# A minibinder against the Pro168–Val171 stretch of GrpE

The target was the molecular chaperone GrpE from Thermomonosporaceae: MSRDGEPPVSEASGAGPEPPRAGDAGGAAADEAGTVDAGDVGTGAVLHAEVRDALAGLTARLDRERERAEHREAVIDRLHEENQRLRRGELQAMLEPVRTALYRLHDQARRESDRLRAPDLADAPDPRRTAALLAALADDVADALARLGVERFTVEPGAPYDGSRHRPVAVTPVDDPVADGTVTDVQSDGFEQSGKVLRKAAVSVGRLAEPVPAAEATHNGQTTNSG

The starting design was an 80-residue minibinder: GYTGQSVMDELADIIFDKMDEAKENGDEENPLYNQSPIDVGEKLTEIREKFDLDQELDSEDEAKALLEEMQEFFDYLLSQ

Backbone model:
């Protein structure tokens, strides 16, 4: 139903039925009765056909719109699946440097073990050669981690203890108050990524030794804050 | 072989990992949340001094005694 302001299809002139020509002059009875009823039946049949055709047209249009929506959704689904495949491939590429470093570590460690165990080893093992090999293996692992954005950090002995970066796996008594609460030894390095510590450095921390026992303290009556 | 040192290191790492998790998660109800890492490290040092950790654990009795000491310490920390 269009708005009230629908321009009249000027068919307001057809709103009133023509007065029936009720005169039944022979042909008029047959013609008018048949014409009026046939006209009404003919108009109803034409209207039903027009409505049926309009409904079929609307249905076809809705079907085309549904098919377009289904196609768009299928394209979206396929692009989503491709994105997931690419992300899995990115993960494998990111892990590849670590795998490569582990392969080299395995091969070098196995080769050196086999060399040292050989029954015909001519010379005694050289500790410096072994130390250099192990250092190179450690550097290769650190380099592979760096390619993943994981950076190794070291701790200088004498640095202040930092609970956000250091794990105090041991405590060592110290005499100098300056050394109280400082790192005295480093057991292992730390690792961090994007400013977040992934593994704290394992350290020994200095704690100022207690003064001599009370019996001995009497002859050490000076108060010193050595640390 | 297992050394006393390697056993202590693994158990100590468990304790520190749990302490770190409690702090990272803000789990203030966890008994480990307020534990001092340096005080824990000092206690671990005391335990290490009771045992000759530089040698392999030569007997079941030594291994059991070490594990009992560590279990008692862990239970103490959790009972706070």
């Amino acid at each position: 139903m269009s708005r009230d302001g629908e321009p009249p299809v000027s068919e307001a002139s057809g709103a009133g039925p023509e007065p029936p020509r009720a005169g039944d002059a022979g042909g008029a009875a047959a013609d008018e009765a048949g014409t009026v009823d046939a006209g009404d039946v003919g108009t109803g049949a034409v209207l039903h056909a027009e409505v049926r055709d309009a409904l079929a047209g609307l249905t076809a249009r809705l079907d085309r719109e549904r098919e377009r929506a289904e196609h768009r959704e299928a394209v979206i689904d396929r692009l989503h699946e491709e994105n997931q495949r690419l992300r899995r491939g990115e993960l494998q590429a990111m892990l590849e440097p670590v795998r490569t470093a582990l392969y080299r570590l395995h091969d070098q460690a196995r080769r050196e073990s086999d060399r040292l165990r050989a029954p015909d080893l001519a010379d005694a093992p050289d500790p410096r050669r072994t130390a250099a090999l192990l250092a190179a293996l450690a550097d290769d692992v650190a380099d592979a981690l760096a390619r993943l954005g994981v950076e190794r950090f070291t701790v200088e002995p004498g640095a202040p203890y930092d609970g956000s970066r250091h794990r105090p796996v041991a405590v060592t008594p110290v005499d100098d108050p300056v050394a109280d609460g400082t790192v005295t030894d480093v057991q292992s390095d730390g690792f961090e990524q994007s400013g977040k510590v992934l593994r704290k450095a394992a350290v020994s921390v200095g704690r100022l030794a207690e003064p001599v026992p009370a019996a001995e303290a009497t002859h050490n009556g000076q108060t010193t804050n050595s640390g | 072989g297992y050394t006393g040192q390697s056993v202590m290191d693994e158990l100590a790492d468990i304790i520190f990992d749990k302490m770190d998790e409690a702090k990272e998660n803000g789990d203030e109800e966890n008994p480990l949340y307020n534990q001092s890492p340096i005080d824990v490290g000092e206690k671990l040092t005391e335990i290490r001094e009771k045992f000759d950790l530089d040698q392999e654990l030569d007997s079941e009795d030594e291994a059991k005694a070490l594990l009992e000491e560590m279990q008692e310490f862990f239970d103490y920390l959790l009972s706070q």

The site centred on target residues Arg167 to Val171, where strand and loop present a short hydrophobic run, with Arg207 nearby. Binder helix 1 brought Phe16 and several aspartates to the Arg167 end, while helix 2 lay along Pro168 to Val171 and offered Asp39 and Glu42 to Arg207. All structures and binding changes described here were computed, and none was measured in the laboratory.

## Helix 2 and its neighbours on helix 1

Round 1 made the edit G41I in helix 2, where the binder's glycine lightly brushed target residues Pro168 to Val171. The takeaway was that predicted binding deteriorated sharply. No reliable complex emerged, probably because the helix passes too close to the target here to admit a branched side chain.

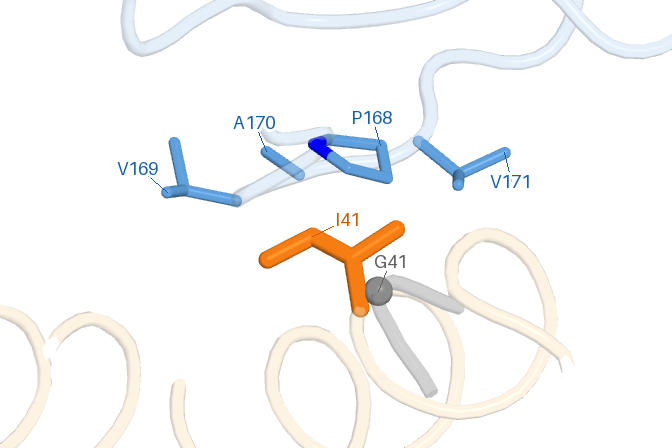
G41I overlaid on the earlier pose, with the old residue in gray, the new side chain in orange and target Pro168 to Val171 in blue. The close-ups each come from a single predicted structure, whose polar contacts are dashed; only those that persist from model to model count as bonds in the text.

Round 2 tested K43Y, replacing a helix 2 lysine that had no stable contact with the target. The model expected binding to rise, and the edit was carried forward. Tyr43 made no stable contact either, but the pose shifted and binder Leu44 came to rest against target Val169. The benefit therefore seemed indirect, perhaps arising from how the helix was seated.

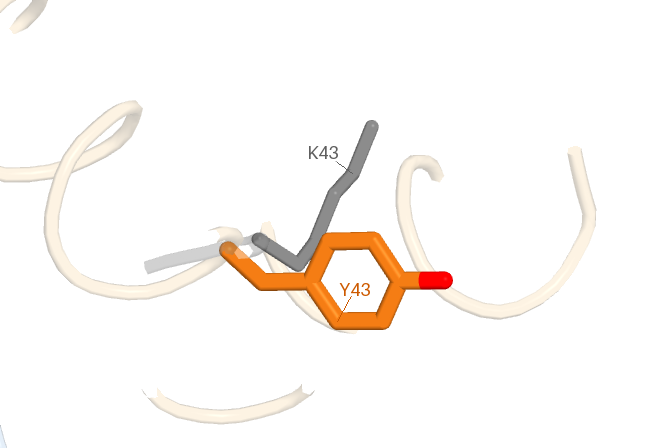
K43Y, with no target residue near enough to be drawn.

Round 3 combined Q5M/E42R/T45V. Binder Gln5 had grazed target Gln187, Glu42 had lain against Val171 and formed a salt bridge with Arg207, and Thr45 had hydrogen-bonded to the Val171 backbone. The predicted affinity trailed far behind that of the best design so far, and the binder could not be placed with confidence. Arginine facing Arg207 would turn attraction into repulsion, and valine lacks threonine's hydroxyl, though neither effect was isolated.

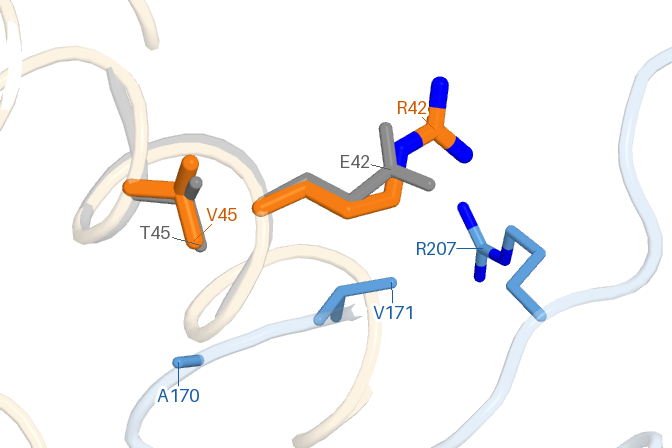
E42R/T45V overlaid on the earlier pose, beside target Ala170, Val171 and Arg207.

Round 4 introduced F16P/I38V/R48H. Binder Phe16 had covered target Arg167 to Val169, and Ile38 had nestled among Tyr161, Pro168, Val205 and Arg207. Arg48 had lain against Val169 and hydrogen-bonded to its backbone and to Gln187. The upshot was a steep decline in predicted binding, with no dependable pose. Proline probably disrupted helix 1 while removing an aromatic ring, and the two shorter side chains may have fallen short of their partners.

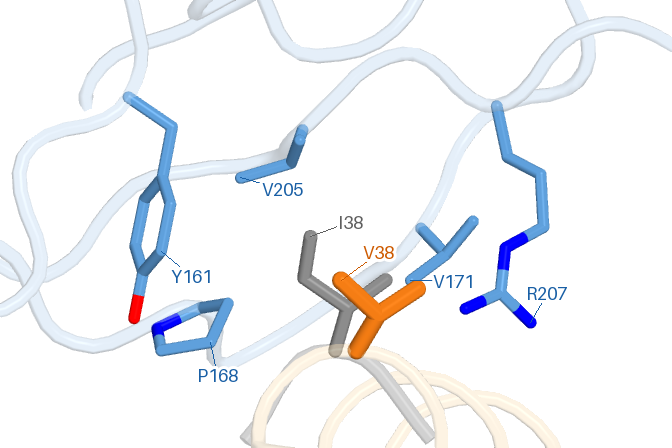
I38V overlaid on the earlier pose, among target Tyr161, Pro168, Val171, Val205 and Arg207.

## The face against Arg167, Pro168 and Val169

Round 5 tested A12I/F16Y/R48Q. Binder Ala12 had only just reached target Val169, Phe16 had spanned Arg167 to Val169, and Arg48 had engaged Val169 and Gln187. The model expected binding to rise, and all three edits joined K43Y in the best design so far.

Ile12 now sat against Val169. Tyr16 stayed on Arg167 and Pro168, giving up Val169 but adding a hydrogen bond to the Pro168 backbone. Gln48 kept the bond to the Val169 backbone without arginine's other contacts. Fuller hydrophobic coverage and the new hydrogen bond were plausible causes, but no single edit could be credited.

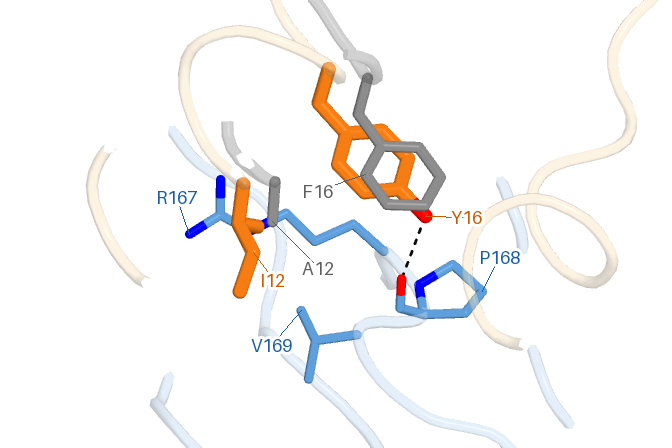
F16Y/A12I beside target Arg167, Pro168 and Val169.

Round 6 made D13E/Y16H/L44Y. Binder Asp13 had formed a salt bridge with target Arg167, Tyr16 had contacted Arg167 and Pro168, and Leu44 had rested on Val169. The predicted affinity trailed that of the best design so far. Glu13 only skimmed Arg167, and His16 lay against Arg167 and Lys200, losing Pro168 and its hydrogen bond. Tyr44 still met Val169, so the losses on helix 1 seemed the likelier cause. Keeping a charge need not keep a salt bridge when the side chain's length changes.

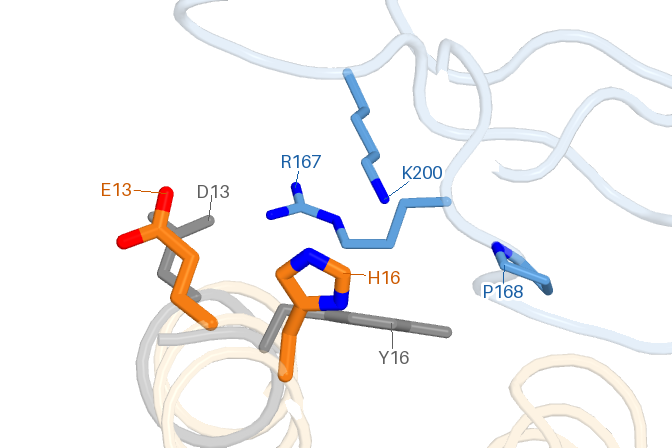
Y16H/D13E near target Arg167, Pro168 and Lys200.

Round 7 combined Y16F/L44T/Q48F. Binder Tyr16 and Gln48 had hydrogen-bonded to the backbones of target Pro168 and Val169, respectively, and Leu44 had touched Val169. In short, predicted binding deteriorated greatly, and no convincing complex formed. Neither phenylalanine could supply those bonds, and threonine offered less hydrophobic surface than leucine. Because Phe16 had been compatible with earlier poses, its return alone seemed an unlikely explanation.

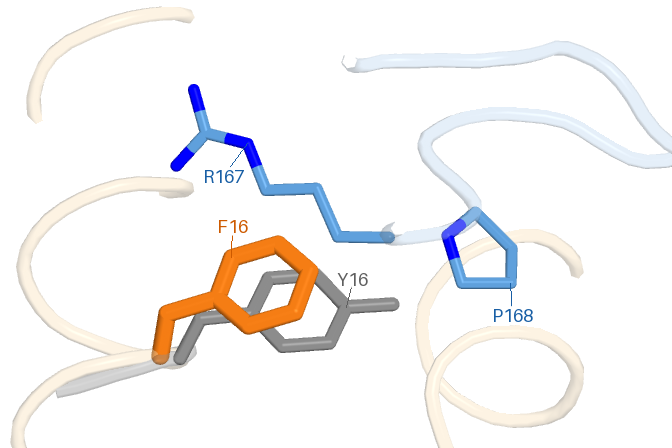
Y16F overlaid on the earlier pose, beside target Arg167 and Pro168.

## The margins of helix 2

Round 8 tested Q35L at a binder loop position with no lasting target contact. The model expected binding to hold about level, and the edit was not retained. Leu35 also stayed clear of the target. Elsewhere, binder Asp39 lost its salt bridge to target Arg207 and Glu42 no longer lay closely against that arginine, suggesting that these particular contacts had some slack.

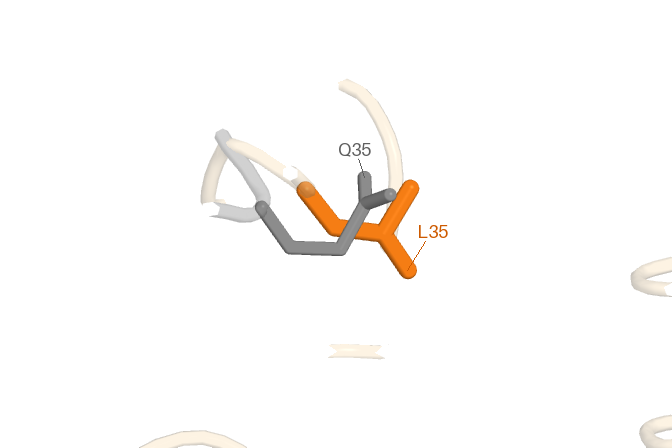
Q35L, with no target residue within drawing range.

Round 9 made E46K, reversing the charge of a helix 2 residue that had no persistent partner on the target. The predicted affinity roughly equalled that of the best design so far, which was kept. Lys46 found no partner either, so its charge probably mattered little to the interface.

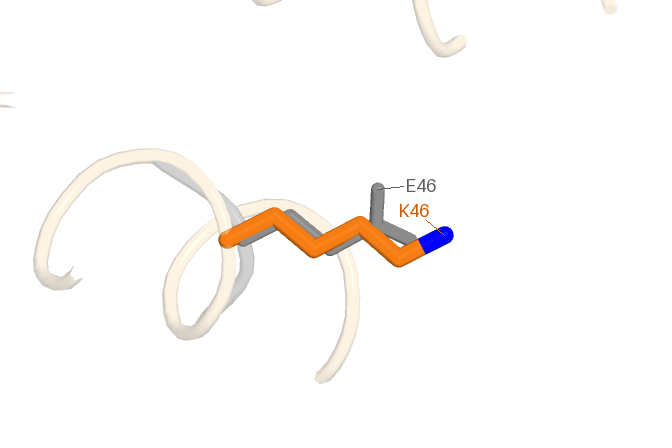
E46K, with no target residue close enough to appear.

## The centre of helix 2 and the loop beyond it

Round 10 combined G41Y/E42Q/T45I. Binder Gly41 had skimmed target Pro168 to Val171, Glu42 had engaged Val171 and Arg207, and Thr45 had bonded to the Val171 backbone. The result was a severe deterioration in predicted binding, with no trustworthy placement. Each edit had a plausible cost: tyrosine crowded a narrow gap, glutamine removed the charge facing Arg207, and isoleucine removed a hydroxyl.

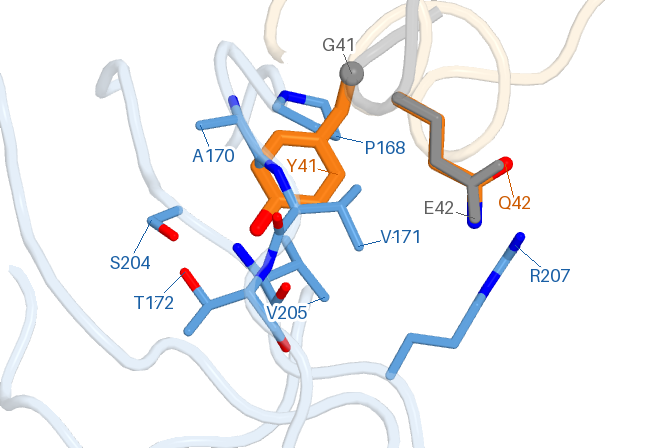
G41Y/E42Q overlaid on the earlier pose, with target residues including Pro168, Ala170, Val171 and Arg207.

Round 11 tested L44F alone, at the binder leucine lying against target Val169. The model expected binding to stay much the same, and leucine was retained. Phe44 preserved the Val169 contact, suggesting room for a ring but nothing extra for it to gain.

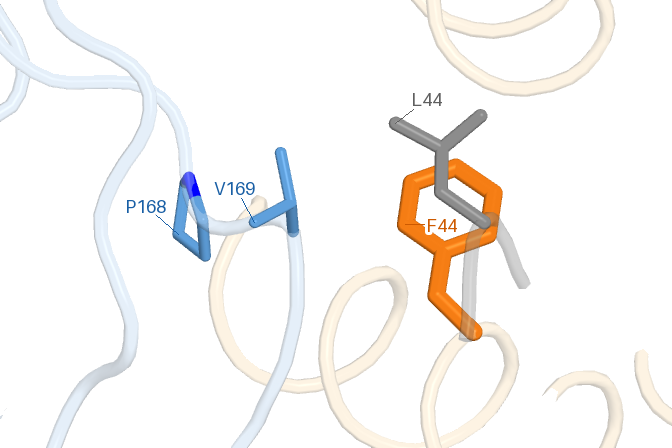
L44F beside target Pro168 and Val169.

Round 12 introduced P37L/G41F/L44F. Binder Pro37 had rested on target Pro168, Gly41 had brushed Pro168 to Val171, and Leu44 had met Val169. The predicted affinity fell far short of that of the best design so far, and the pose was unreliable. L44F had been neutral alone, which pointed to the other edits. Crowding by Phe41 would agree with round 1, although losing Pro37 may also have contributed.

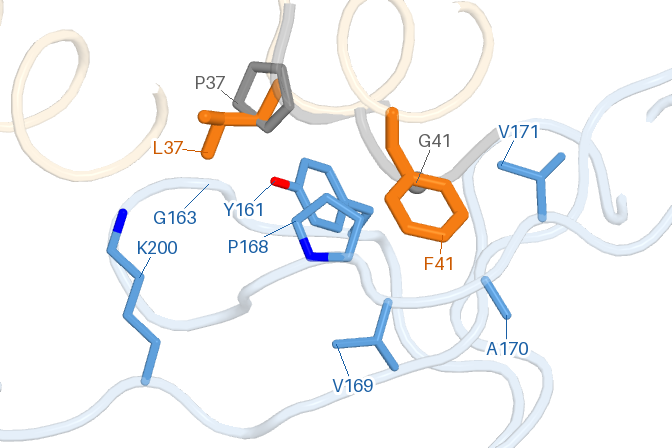
G41F/P37L with target residues including Tyr161, Pro168 to Val171 and Lys200.

Round 13 made E56I in a binder loop, where the glutamate had no regular contact with the target. The takeaway was a large loss of predicted binding, with no credible complex. The interface contacts did not explain this, and an effect on the binder's own fold was only a possibility.

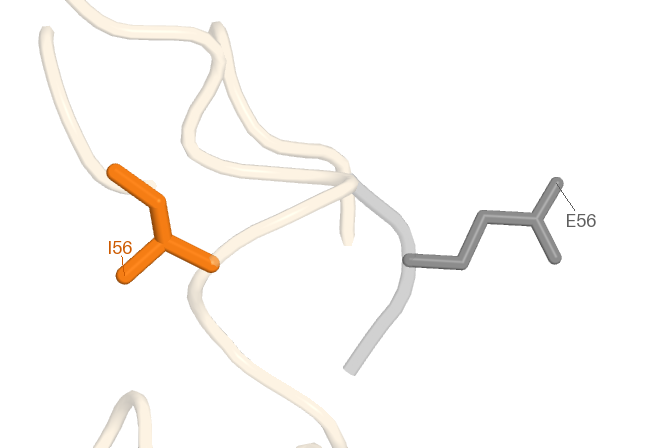
E56I overlaid on the earlier pose, with no target residue near enough to show.

Round 14 combined E42D/L44I/T45I. Binder Glu42 had reached target Val171 and Arg207, Leu44 had contacted Val169, and Thr45 had bonded to the Val171 backbone. The model expected binding to fall steeply and could not settle on a pose. Aspartate kept the charge but may have been too short. The adjacent isoleucines may also have fitted the helix poorly, and Ile45 could not replace the hydrogen bond.

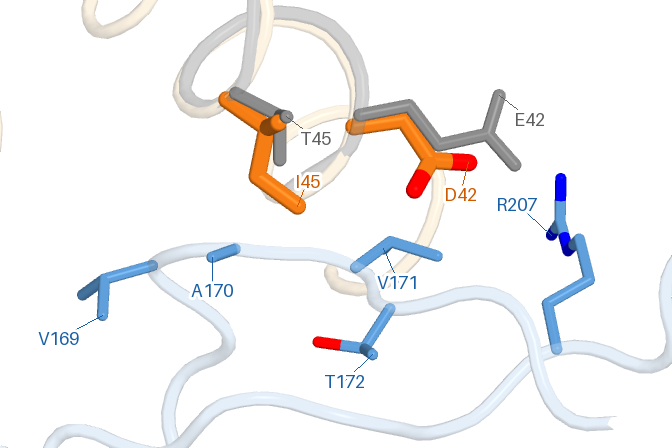
E42D/T45I overlaid on the earlier pose, near target Val169 to Thr172 and Arg207.

Round 15 tested L44R alone, again replacing the binder leucine that covered target Val169. The predicted affinity lagged far behind that of the best design so far, and no well-defined complex remained. Since phenylalanine had been tolerated, bulk was a less likely cause than a positive charge placed against a hydrophobic residue, not far from target Arg167.

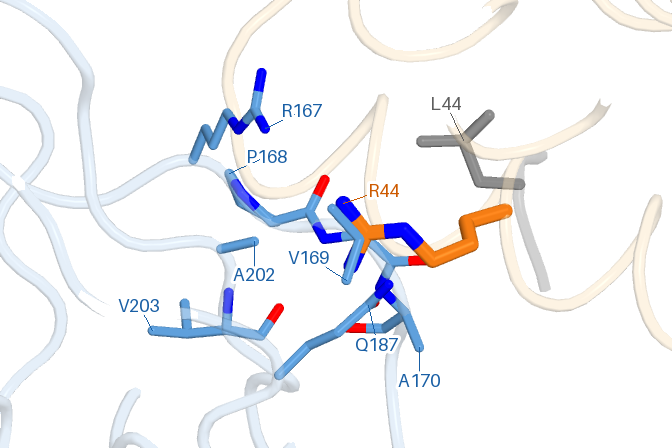
L44R overlaid on the earlier pose, with target residues including Arg167 to Ala170 and Gln187.

## Contacts across both helices

Round 16 made D9N/P37I/E42R. Binder Asp9 had hydrogen-bonded to target Gln187, Pro37 had lain on Pro168, and Glu42 had contacted Val171 and paired with Arg207. On balance, predicted binding deteriorated drastically, leaving the binder's position uncertain. Asparagine can still form hydrogen bonds, so repulsion from Arg207 or loss of the compact proline seemed more likely explanations.

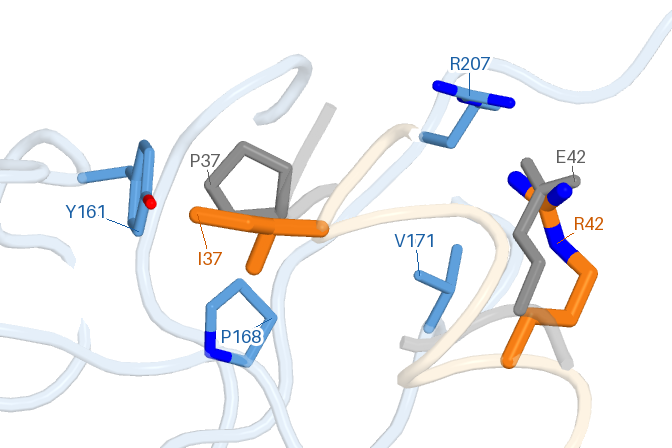
E42R/P37I overlaid on the earlier pose, near target Tyr161, Pro168, Val171 and Arg207.

Round 17 combined Y16K/E42W/Q48R. Binder Tyr16 had engaged target Arg167 and Pro168, Glu42 had met Val171 and Arg207, and Gln48 had bonded to the Val169 backbone. The model expected binding to drop heavily and gave no secure pose. Arg48 had been accommodated in the starting design, so suspicion fell on Lys16, a positive charge beside Arg167, and Trp42, which could not form the salt bridge.

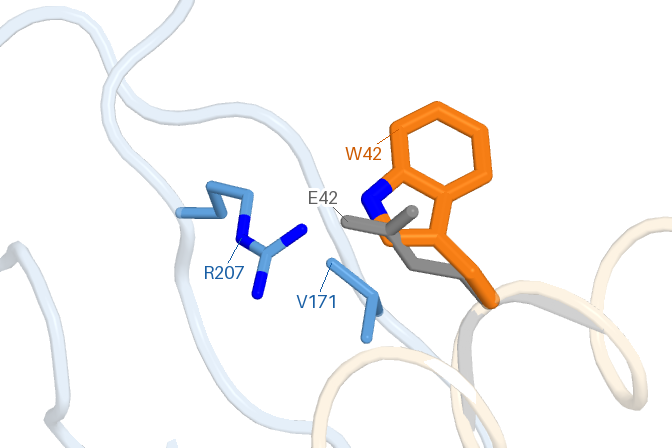
E42W overlaid on the earlier pose, beside target Val171 and Arg207.

## The complete interface

The overall best design came from round 5 and carried A12I/F16Y/K43Y/R48Q: GYTGQSVMDELIDIIYDKMDEAKENGDEENPLYNQSPIDVGEYLTEIQEKFDLDQELDSEDEAKALLEEMQEFFDYLLSQ

Its interface was modelled with confidence, and it was predicted to bind better than the starting design.

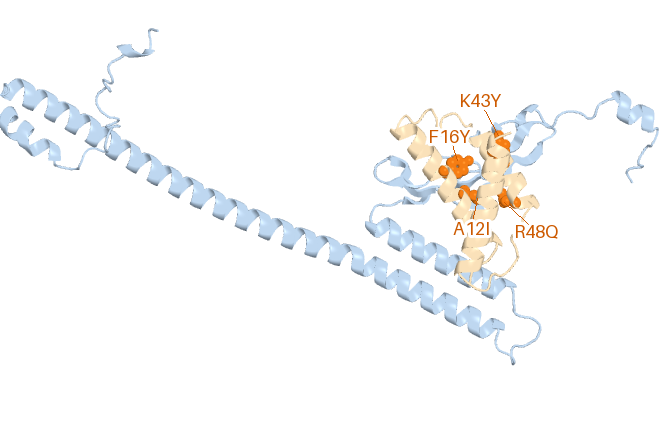
The final complex, with the target in pale blue, the binder in pale orange and side chains that differ from the start as orange spheres.

The predictions favored hydrophobic cover for target Pro168 and Val169, from binder Pro37, Ile12 and either leucine or phenylalanine at position 44, with Ile38 against target Tyr161. They also favored hydrogen bonds to the exposed target backbone, from binder Tyr16 to Pro168, Gln48 to Val169 and Thr45 to Val171. At the edges, acids faced the target's arginines, Asp13 at Arg167 and Asp39 and Glu42 at Arg207, while Asp9 bonded to target Gln187. Away from direct contact, tyrosine was preferred to lysine at binder position 43.

The clearest things to avoid in the binder were bulk at Gly41, arginine at position 44 and, for unexplained reasons, isoleucine at position 56. Every variant that replaced Pro37, Glu42 or Thr45 was also predicted to bind far worse, although those edits always came with others. Overall, the predictions favored a helix lying close against the target at a glycine, flanked by hydrophobic side chains and backbone-directed hydrogen bonds, with negative charge toward both arginines.